Designing a nanobody against the bacterial sulfur carrier protein ThiS

Target, ThiS: MKITVNGKSLEISANTTVQQLVEQLDLGHERIAVEHNRHILDPGDFATATIEEGDTLEIVRFVGGG

Starting binder, a nanobody (VHH): QLQLVESGGGLVQAGGSLRLSCTASGRTDPMGWFRQGPGKEREFVALINEDGRSAYYADSVKGRFTISRDNAKNTLYLQMNSLKSEDTAVYYCAAYLRSDDITPMDEYWGKGTRVTVSS

This is the structural model for those sequences.
Amino acid sequence: MKITVNGKSLEISANTTVQQLVEQLDLGHERIAVEHNRHILDPGDFATATIEEGDTLEIVRFVGGG
Amino acid sequence: QLQLVESGGGLVQAGGSLRLSCTASGRTDPMGWFRQGPGKEREFVALINEDGRSAYYADSVKGRFTISRDNAKNTLYLQMNSLKSEDTAVYYCAAYLRSDDITPMDEYWGKGTRVTVSS
Repeated sequence: MKITVNGKSLEISANTTVQQLVEQLDLGHERIAVEHNRHILDPGDFATATIEEGDTLEIVRFVGGG
Repeated sequence: QLQLVESGGGLVQAGGSLRLSCTASGRTDPMGWFRQGPGKEREFVALINEDGRSAYYADSVKGRFTISRDNAKNTLYLQMNSLKSEDTAVYYCAAYLRSDDITPMDEYWGKGTRVTVSS
């Protein structure tokens, strides 16, 4: 299925969760926020949020800090 | 170059309220607030999406802080209510712009505004 991540098209497998996408993009060890279809997800919801055809995601990585 | 200027910090009594502002020199995608207390690492406070309709908060500030934005003015706000001494920190505005890469956005920071909560 085709989705949009940070304004760019991406093809992924059916039945992919937000957590699985984050891991496929090699961001599983990063401090990140994810907006799924204009809704910023609680990190606890990543594993159950299912991605569908035509979905949009915005992923930010927090690089700031001390 | 994107510039972020925070304002509104100051000294406030515990239980009081304060509103922070951050003016960006151009359009951004998500924006957020971070803070750094004395001797601590910088920590996440709140994030708001591009159109201002979805927000996410750190557990420590939920129910007390409200993030908002006015895109006509390129301005981000943080309304802080029921302030506690542990909210004492330098508060930093953060903004994000899409890059040529699929995943990392370019991250920009302001210089910070100091908030001191006295008992």

Residues are numbered sequentially along each chain, not by an antibody scheme. On one side of the site, binder Leu47, Asn49, Ser54 and Tyr56 gather around the target loop carrying Ile40. In the middle, binder Phe34, Phe44 and Tyr96 meet target Phe62. On the other side, the nanobody's long CDR3 loop reaches target Asn6, Lys8, Leu25 and Glu58.

All structures and binding effects here come from computation, not experiment. Each design makes a mutation in the parent, the best design so far, and is compared with it.

1. What does P30L do to the starting binder? Result: it is predicted to improve binding, and this design becomes the parent. Binder Pro30 only grazes target Val60, whereas Leu30 rests against target Ile40 and Glu58. The longer hydrophobic side chain probably fills space that proline cannot reach.

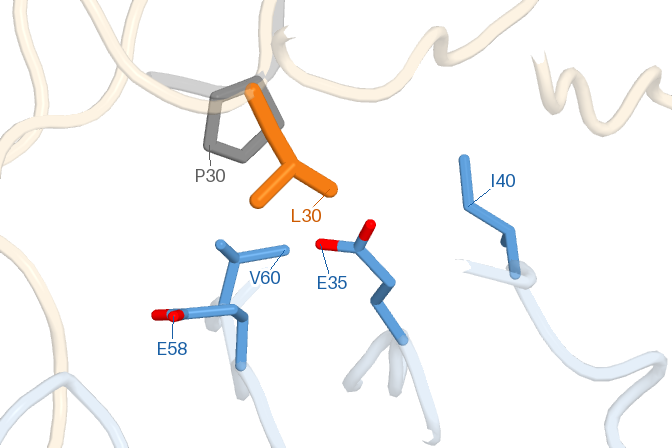
P30L, with the old side chain in gray, the new one in orange, and target Glu35, Ile40, Glu58 and Val60 in blue. Here and below, any dashes link polar atoms that lie close in one sampled model; the discussion ignores those that don't recur across predictions.

2. How does S99T, in CDR3, fare? Result: predicted binding is about the same, and the parent stays. Serine and threonine both just brush target Lys8, so the added methyl group finds little to do. Binder Leu30 loses its contact with target Glu58, at no evident cost.

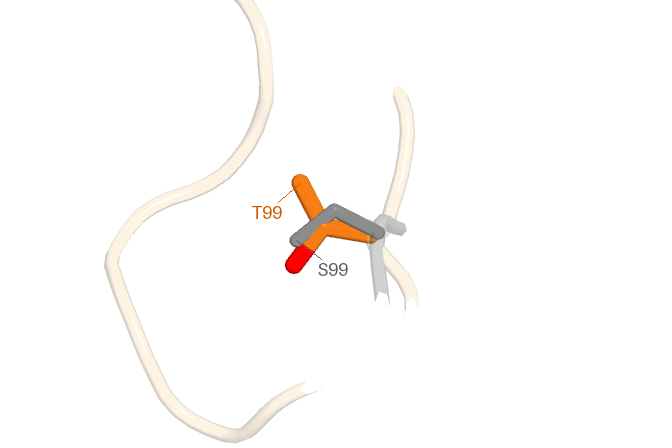
S99T, with no target residue near enough to be drawn.

3. What follows from P104N, further along CDR3? Result: the modelled interface improves, and Asn104 is carried forward. Both residues lie against target Arg61, so the contacts do not explain the gain. Freeing the backbone from proline's ring, or placing a polar group beside arginine, may contribute.

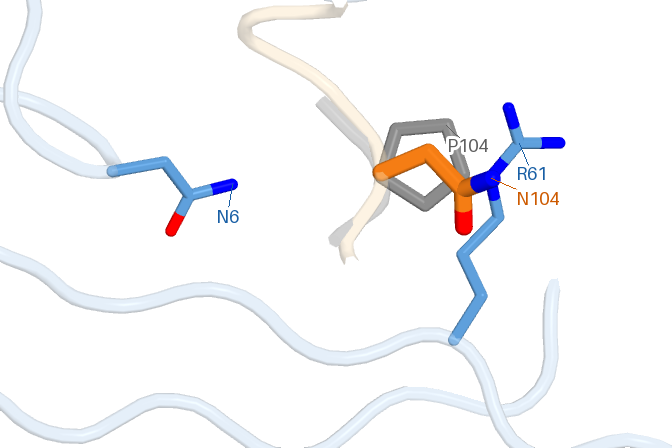
P104N beside target Asn6 and Arg61.

4. What happens when Y96F removes a hydroxyl group? Result: the design is a poorer predicted binder, so Tyr96 stays. Either ring sits against target Val60, leaving no clear local explanation. Binder Asn104 does lose contact with target Arg61, which may reflect a subtle change in how CDR3 settles.

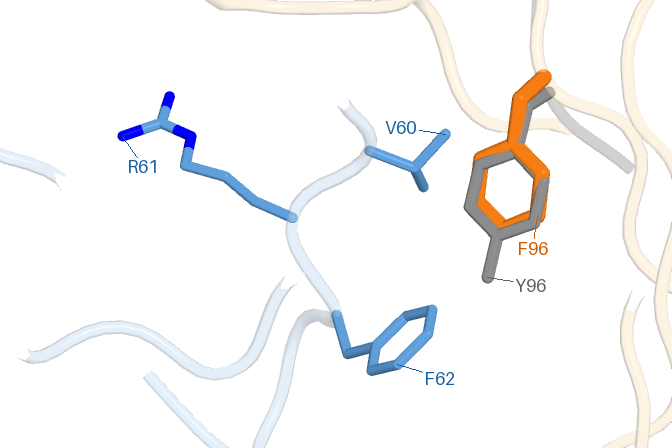
Y96F with target Val60, Arg61 and Phe62.

5. How does the binder respond to T103G? Result: the mutation is expected to hurt and is dropped. Binder Thr103 nestles against target Leu25 and Leu27, while glycine only skims the target from Val5 to Lys8. Lost contact with the leucines is the likely cost, perhaps along with a looser loop.

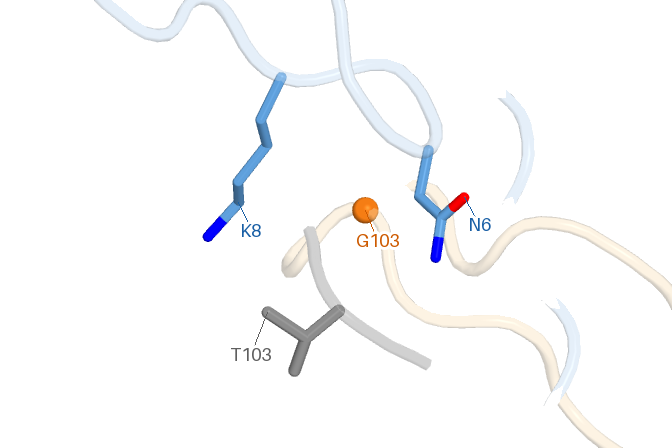
T103G near target Asn6 and Lys8, with the old binder laid onto the new pose.

6. What does the larger side chain of I102W bring? Result: the modelled interface deteriorates, and Ile102 stays. Tryptophan keeps the backbone hydrogen bond to target Asn6 and the contacts with target Lys8 and Leu10, but trades target Val5 for Leu25. Compact, branched isoleucine seems to fit this patch better than a broad, flat ring.

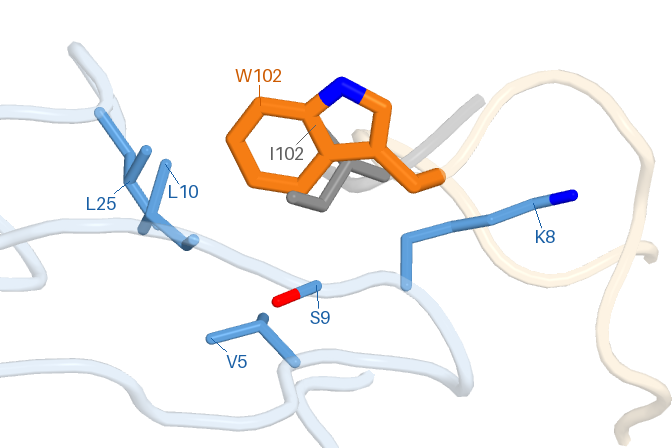
I102W among target Val5, Lys8, Ser9, Leu10 and Leu25.

7. What is the effect of M105Y? Result: it is predicted to impair binding and is not kept. Binder Met105 lies against target Asn6 and Glu58. Tyrosine keeps those contacts, adds target Ile59 and Val60, and hydrogen bonds to Glu58. These gains do not account for the outcome, though a rigid ring may be harder to accommodate than flexible methionine.

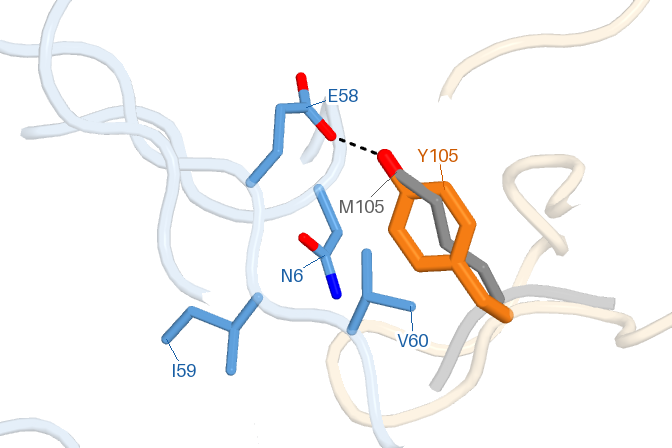
M105Y with target Asn6, Glu58, Ile59 and Val60.

8. What if R98Y exchanges a positive charge for a ring? Result: predicted binding holds level, and the parent keeps Arg98. Both side chains touch target Asn6 and Gly7. Tyrosine replaces the salt bridge to target Glu58 with a hydrogen bond and close packing, while binder Ser99 gains a backbone hydrogen bond to target Lys8. The trade appears roughly even.

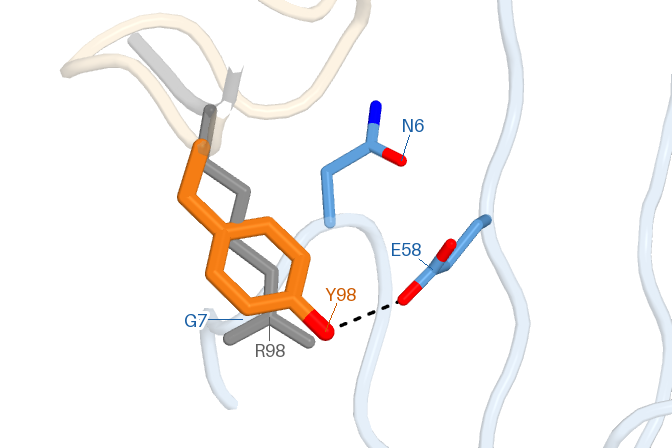
R98Y beside target Asn6, Gly7 and Glu58.

9. How does A55G compare with the parent? Result: it is expected neither to help nor to hurt, and Ala55 stays. Alanine and glycine each make only glancing contact with target Ile40, suggesting that the methyl group adds little.

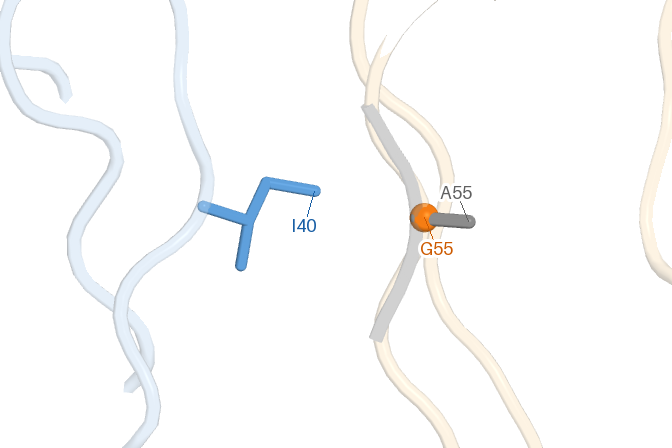
A55G near target Ile40.

10. What comes of I48L? Result: the modelled interface is about as good as before, and the parent stands. Binder position 48 hardly reaches target Ile40 with either residue, which is probably why moving the side chain's branch point matters so little.

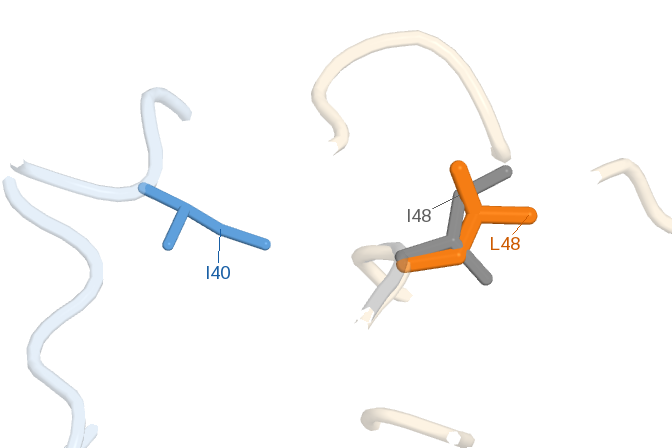
I48L near target Ile40.

11. What happens with S54G? Result: the design is a far poorer predicted binder and is set aside. Binder Ser54 leans on target His39 and hydrogen bonds to the backbone of target Ile40. Glycine makes only faint contact with this loop, and binder Asn49 also loses touch with Ile40. The serine hydroxyl probably helps anchor the binder here.

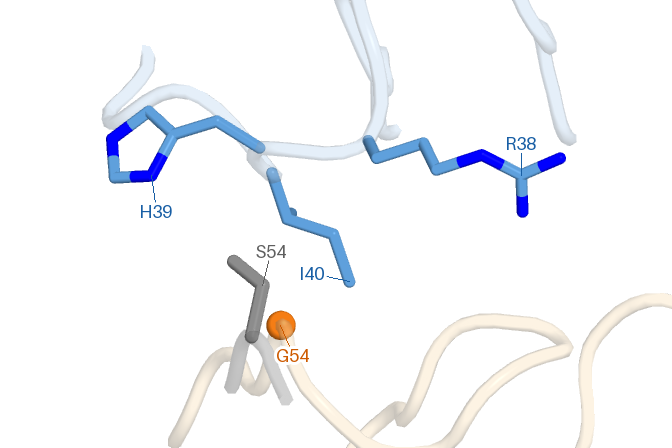
S54G with target Arg38, His39 and Ile40.

12. How does L47G fare? Result: it is predicted to impair binding severely, so Leu47 stays. In the parent, this leucine presses against target Ile40. With glycine, the binder cannot be placed reliably on the target, so its new contacts are unknown. Loss of hydrophobic support for Ile40 is a plausible cause.

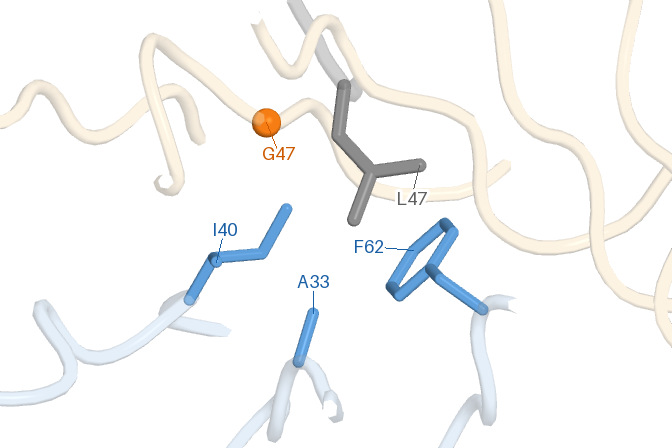
L47G with target Ala33, Ile40 and Phe62.

13. What does the negative charge of N104D do? Result: predicted binding is essentially unchanged, and Asn104 remains. Aspartate turns the contact with target Arg61 into a salt bridge, and binder Ser99 gains a backbone hydrogen bond to target Lys8. The cost of drawing charged groups out of water may offset their attraction.

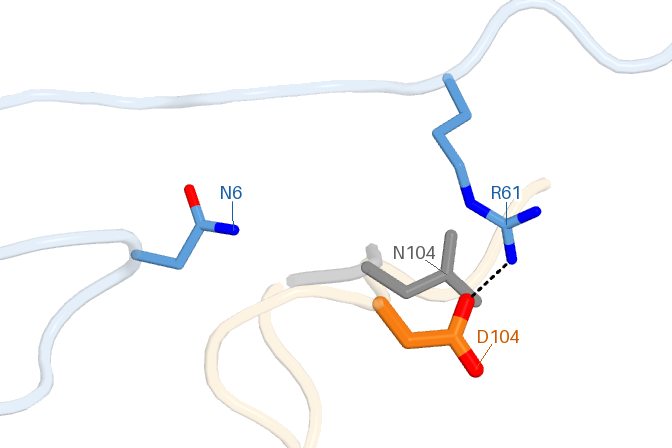
N104D beside target Asn6 and Arg61.

14. What if N49A shortens the side chain? Result: this is expected to hurt, and Asn49 is retained. The asparagine hydrogen bonds to target Glu35 and to the backbone of target Arg38. Alanine still touches target Ile40, but its methyl group cannot form those bonds, the likely reason for the decline.

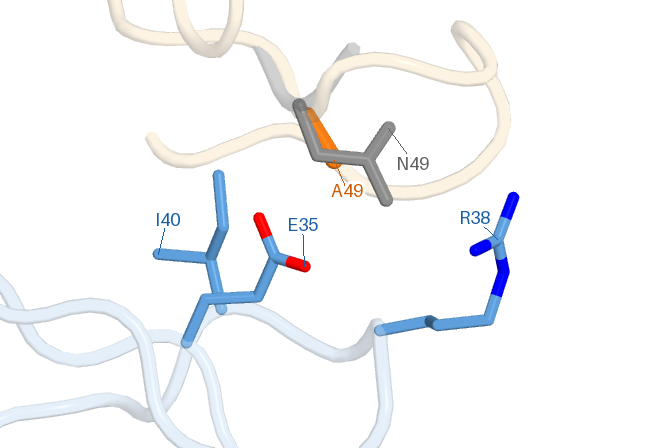
N49A with target Glu35, Arg38 and Ile40.

15. What does the longer reach of D100E do? Result: the design is a comparable predicted binder, and the parent stays. Binder Asp100 scarcely meets target Lys8, whereas glutamate forms a salt bridge with it. Pairing such flexible side chains may cost about as much as it returns.

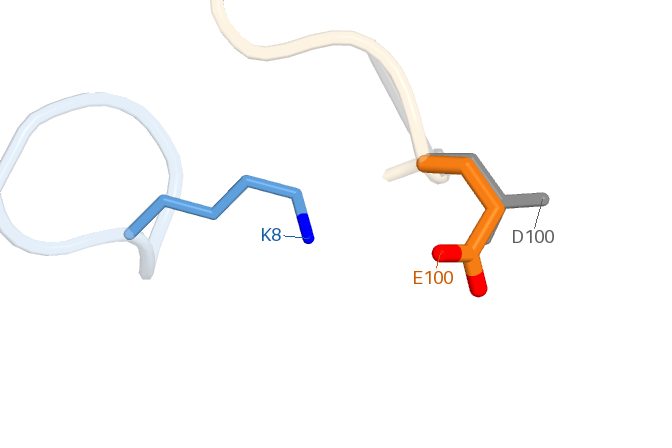
D100E beside target Lys8.

16. How does I48V compare? Result: no appreciable change in binding is predicted, and Ile48 stays. Valine, like isoleucine and leucine, sits at the fringe of target Ile40. This binder position seems indifferent among these similar hydrophobic residues.

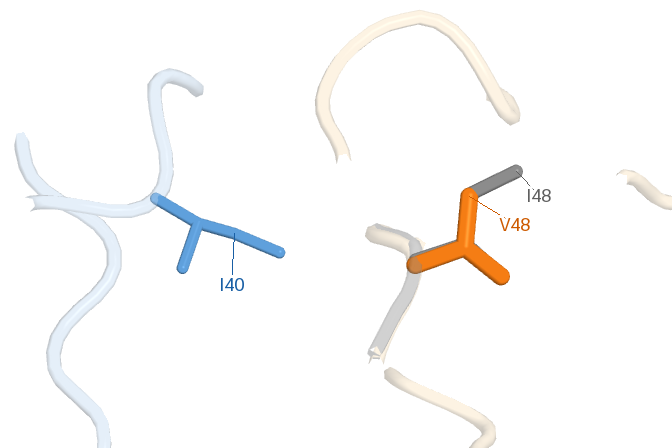
I48V near target Ile40.

17. What follows when N49H introduces a ring? Result: the modelled interface deteriorates sharply, and the mutation is dropped. Binder Asn49's hydrogen bonds to target Glu35 and Arg38 disappear, as does its contact with Ile40, and histidine lies against target Glu58 instead. The whole binder shifts, its Phe44 moving from target Phe62 to Ile40. Histidine probably cannot reproduce asparagine's geometry, and its bulk may explain why it fares worse than alanine.

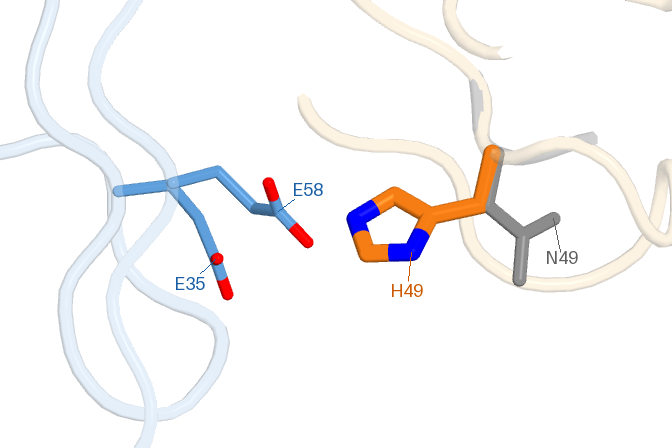
N49H near target Glu35 and Glu58, with the old binder laid onto the new pose.

18. What happens when D29N removes a charge? Result: the design is a better predicted binder and becomes the parent. Binder Asp29 sits near target Glu35 and Glu58, which are also negative. Asparagine makes no lasting target contact, so relief of repulsion is the likely benefit. Several poorer designs also separate these charges, but presumably lose more elsewhere.

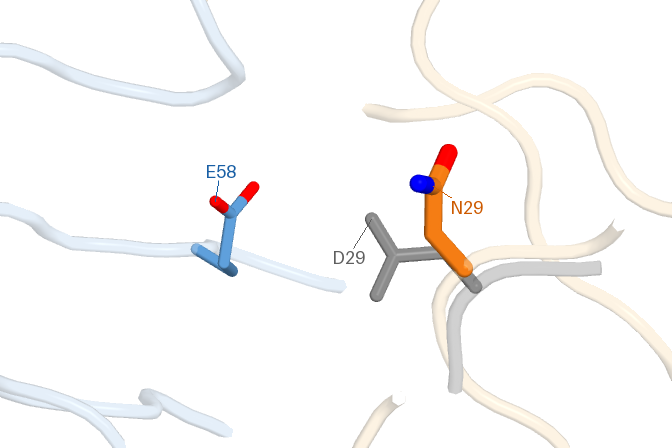
D29N near target Glu58.

19. What is the effect of D101H? Result: predicted binding stays much the same, and Asp101 is kept. Aspartate lightly brushes target Asn6 and Lys8, and histidine only Lys8. Neither appears engaged enough for its charge or shape to matter.

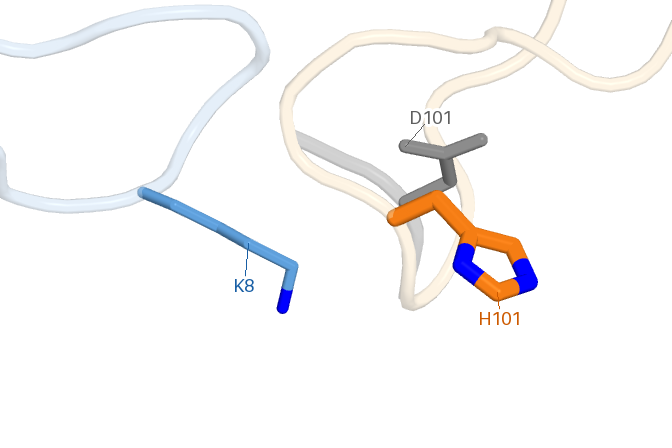
D101H near target Lys8.

The best design overall carries D29N, P30L and P104N: QLQLVESGGGLVQAGGSLRLSCTASGRTNLMGWFRQGPGKEREFVALINEDGRSAYYADSVKGRFTISRDNAKNTLYLQMNSLKSEDTAVYYCAAYLRSDDITNMDEYWGKGTRVTVSS

It is a far better predicted binder than the starting nanobody, and its interface is modelled with confidence.

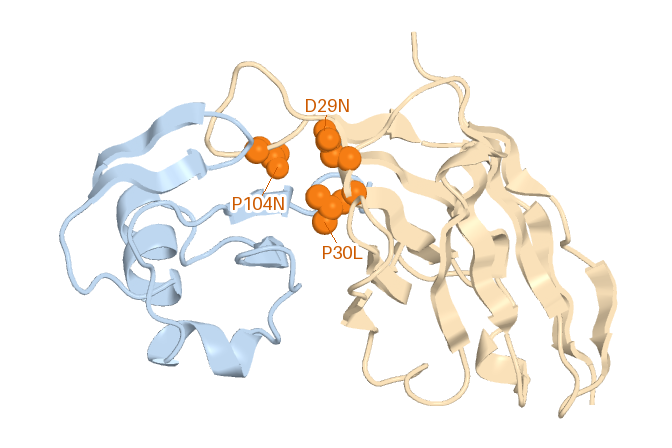
The whole final complex, with ThiS in pale blue, the binder in pale orange and the side chains that differ from the start as orange spheres.

What does ThiS want from a binder? The predictions most strongly favor preserving the grip on the target's Ile40 loop: a hydrophobic leucine at binder position 47, asparagine's hydrogen-bonding amide at 49 and serine's small hydroxyl at 54. Near target Glu35, Glu58 and Val60, they favor neutral asparagine at binder position 29 and leucine at 30. Binder Phe34 and Phe44 cover target Phe62, and binder Tyr56 lies along the Ile40 loop, although no mutation tests them.

In CDR3, the predictions favor tyrosine at 96, branched isoleucine at 102, threonine at 103, polar asparagine or aspartate over proline at 104, and flexible methionine at 105. Either arginine or tyrosine at 98 can engage target Glu58. New salt bridges to target Lys8 or Arg61 bring no predicted gain, nor do the mutations tried at peripheral binder positions 48, 55, 99 and 101. The predictions argue against a negative charge at 29, glycine at 47, 54 or 103, removing the polar groups at 49 or 96, and bulky rings at 49, 102 or 105.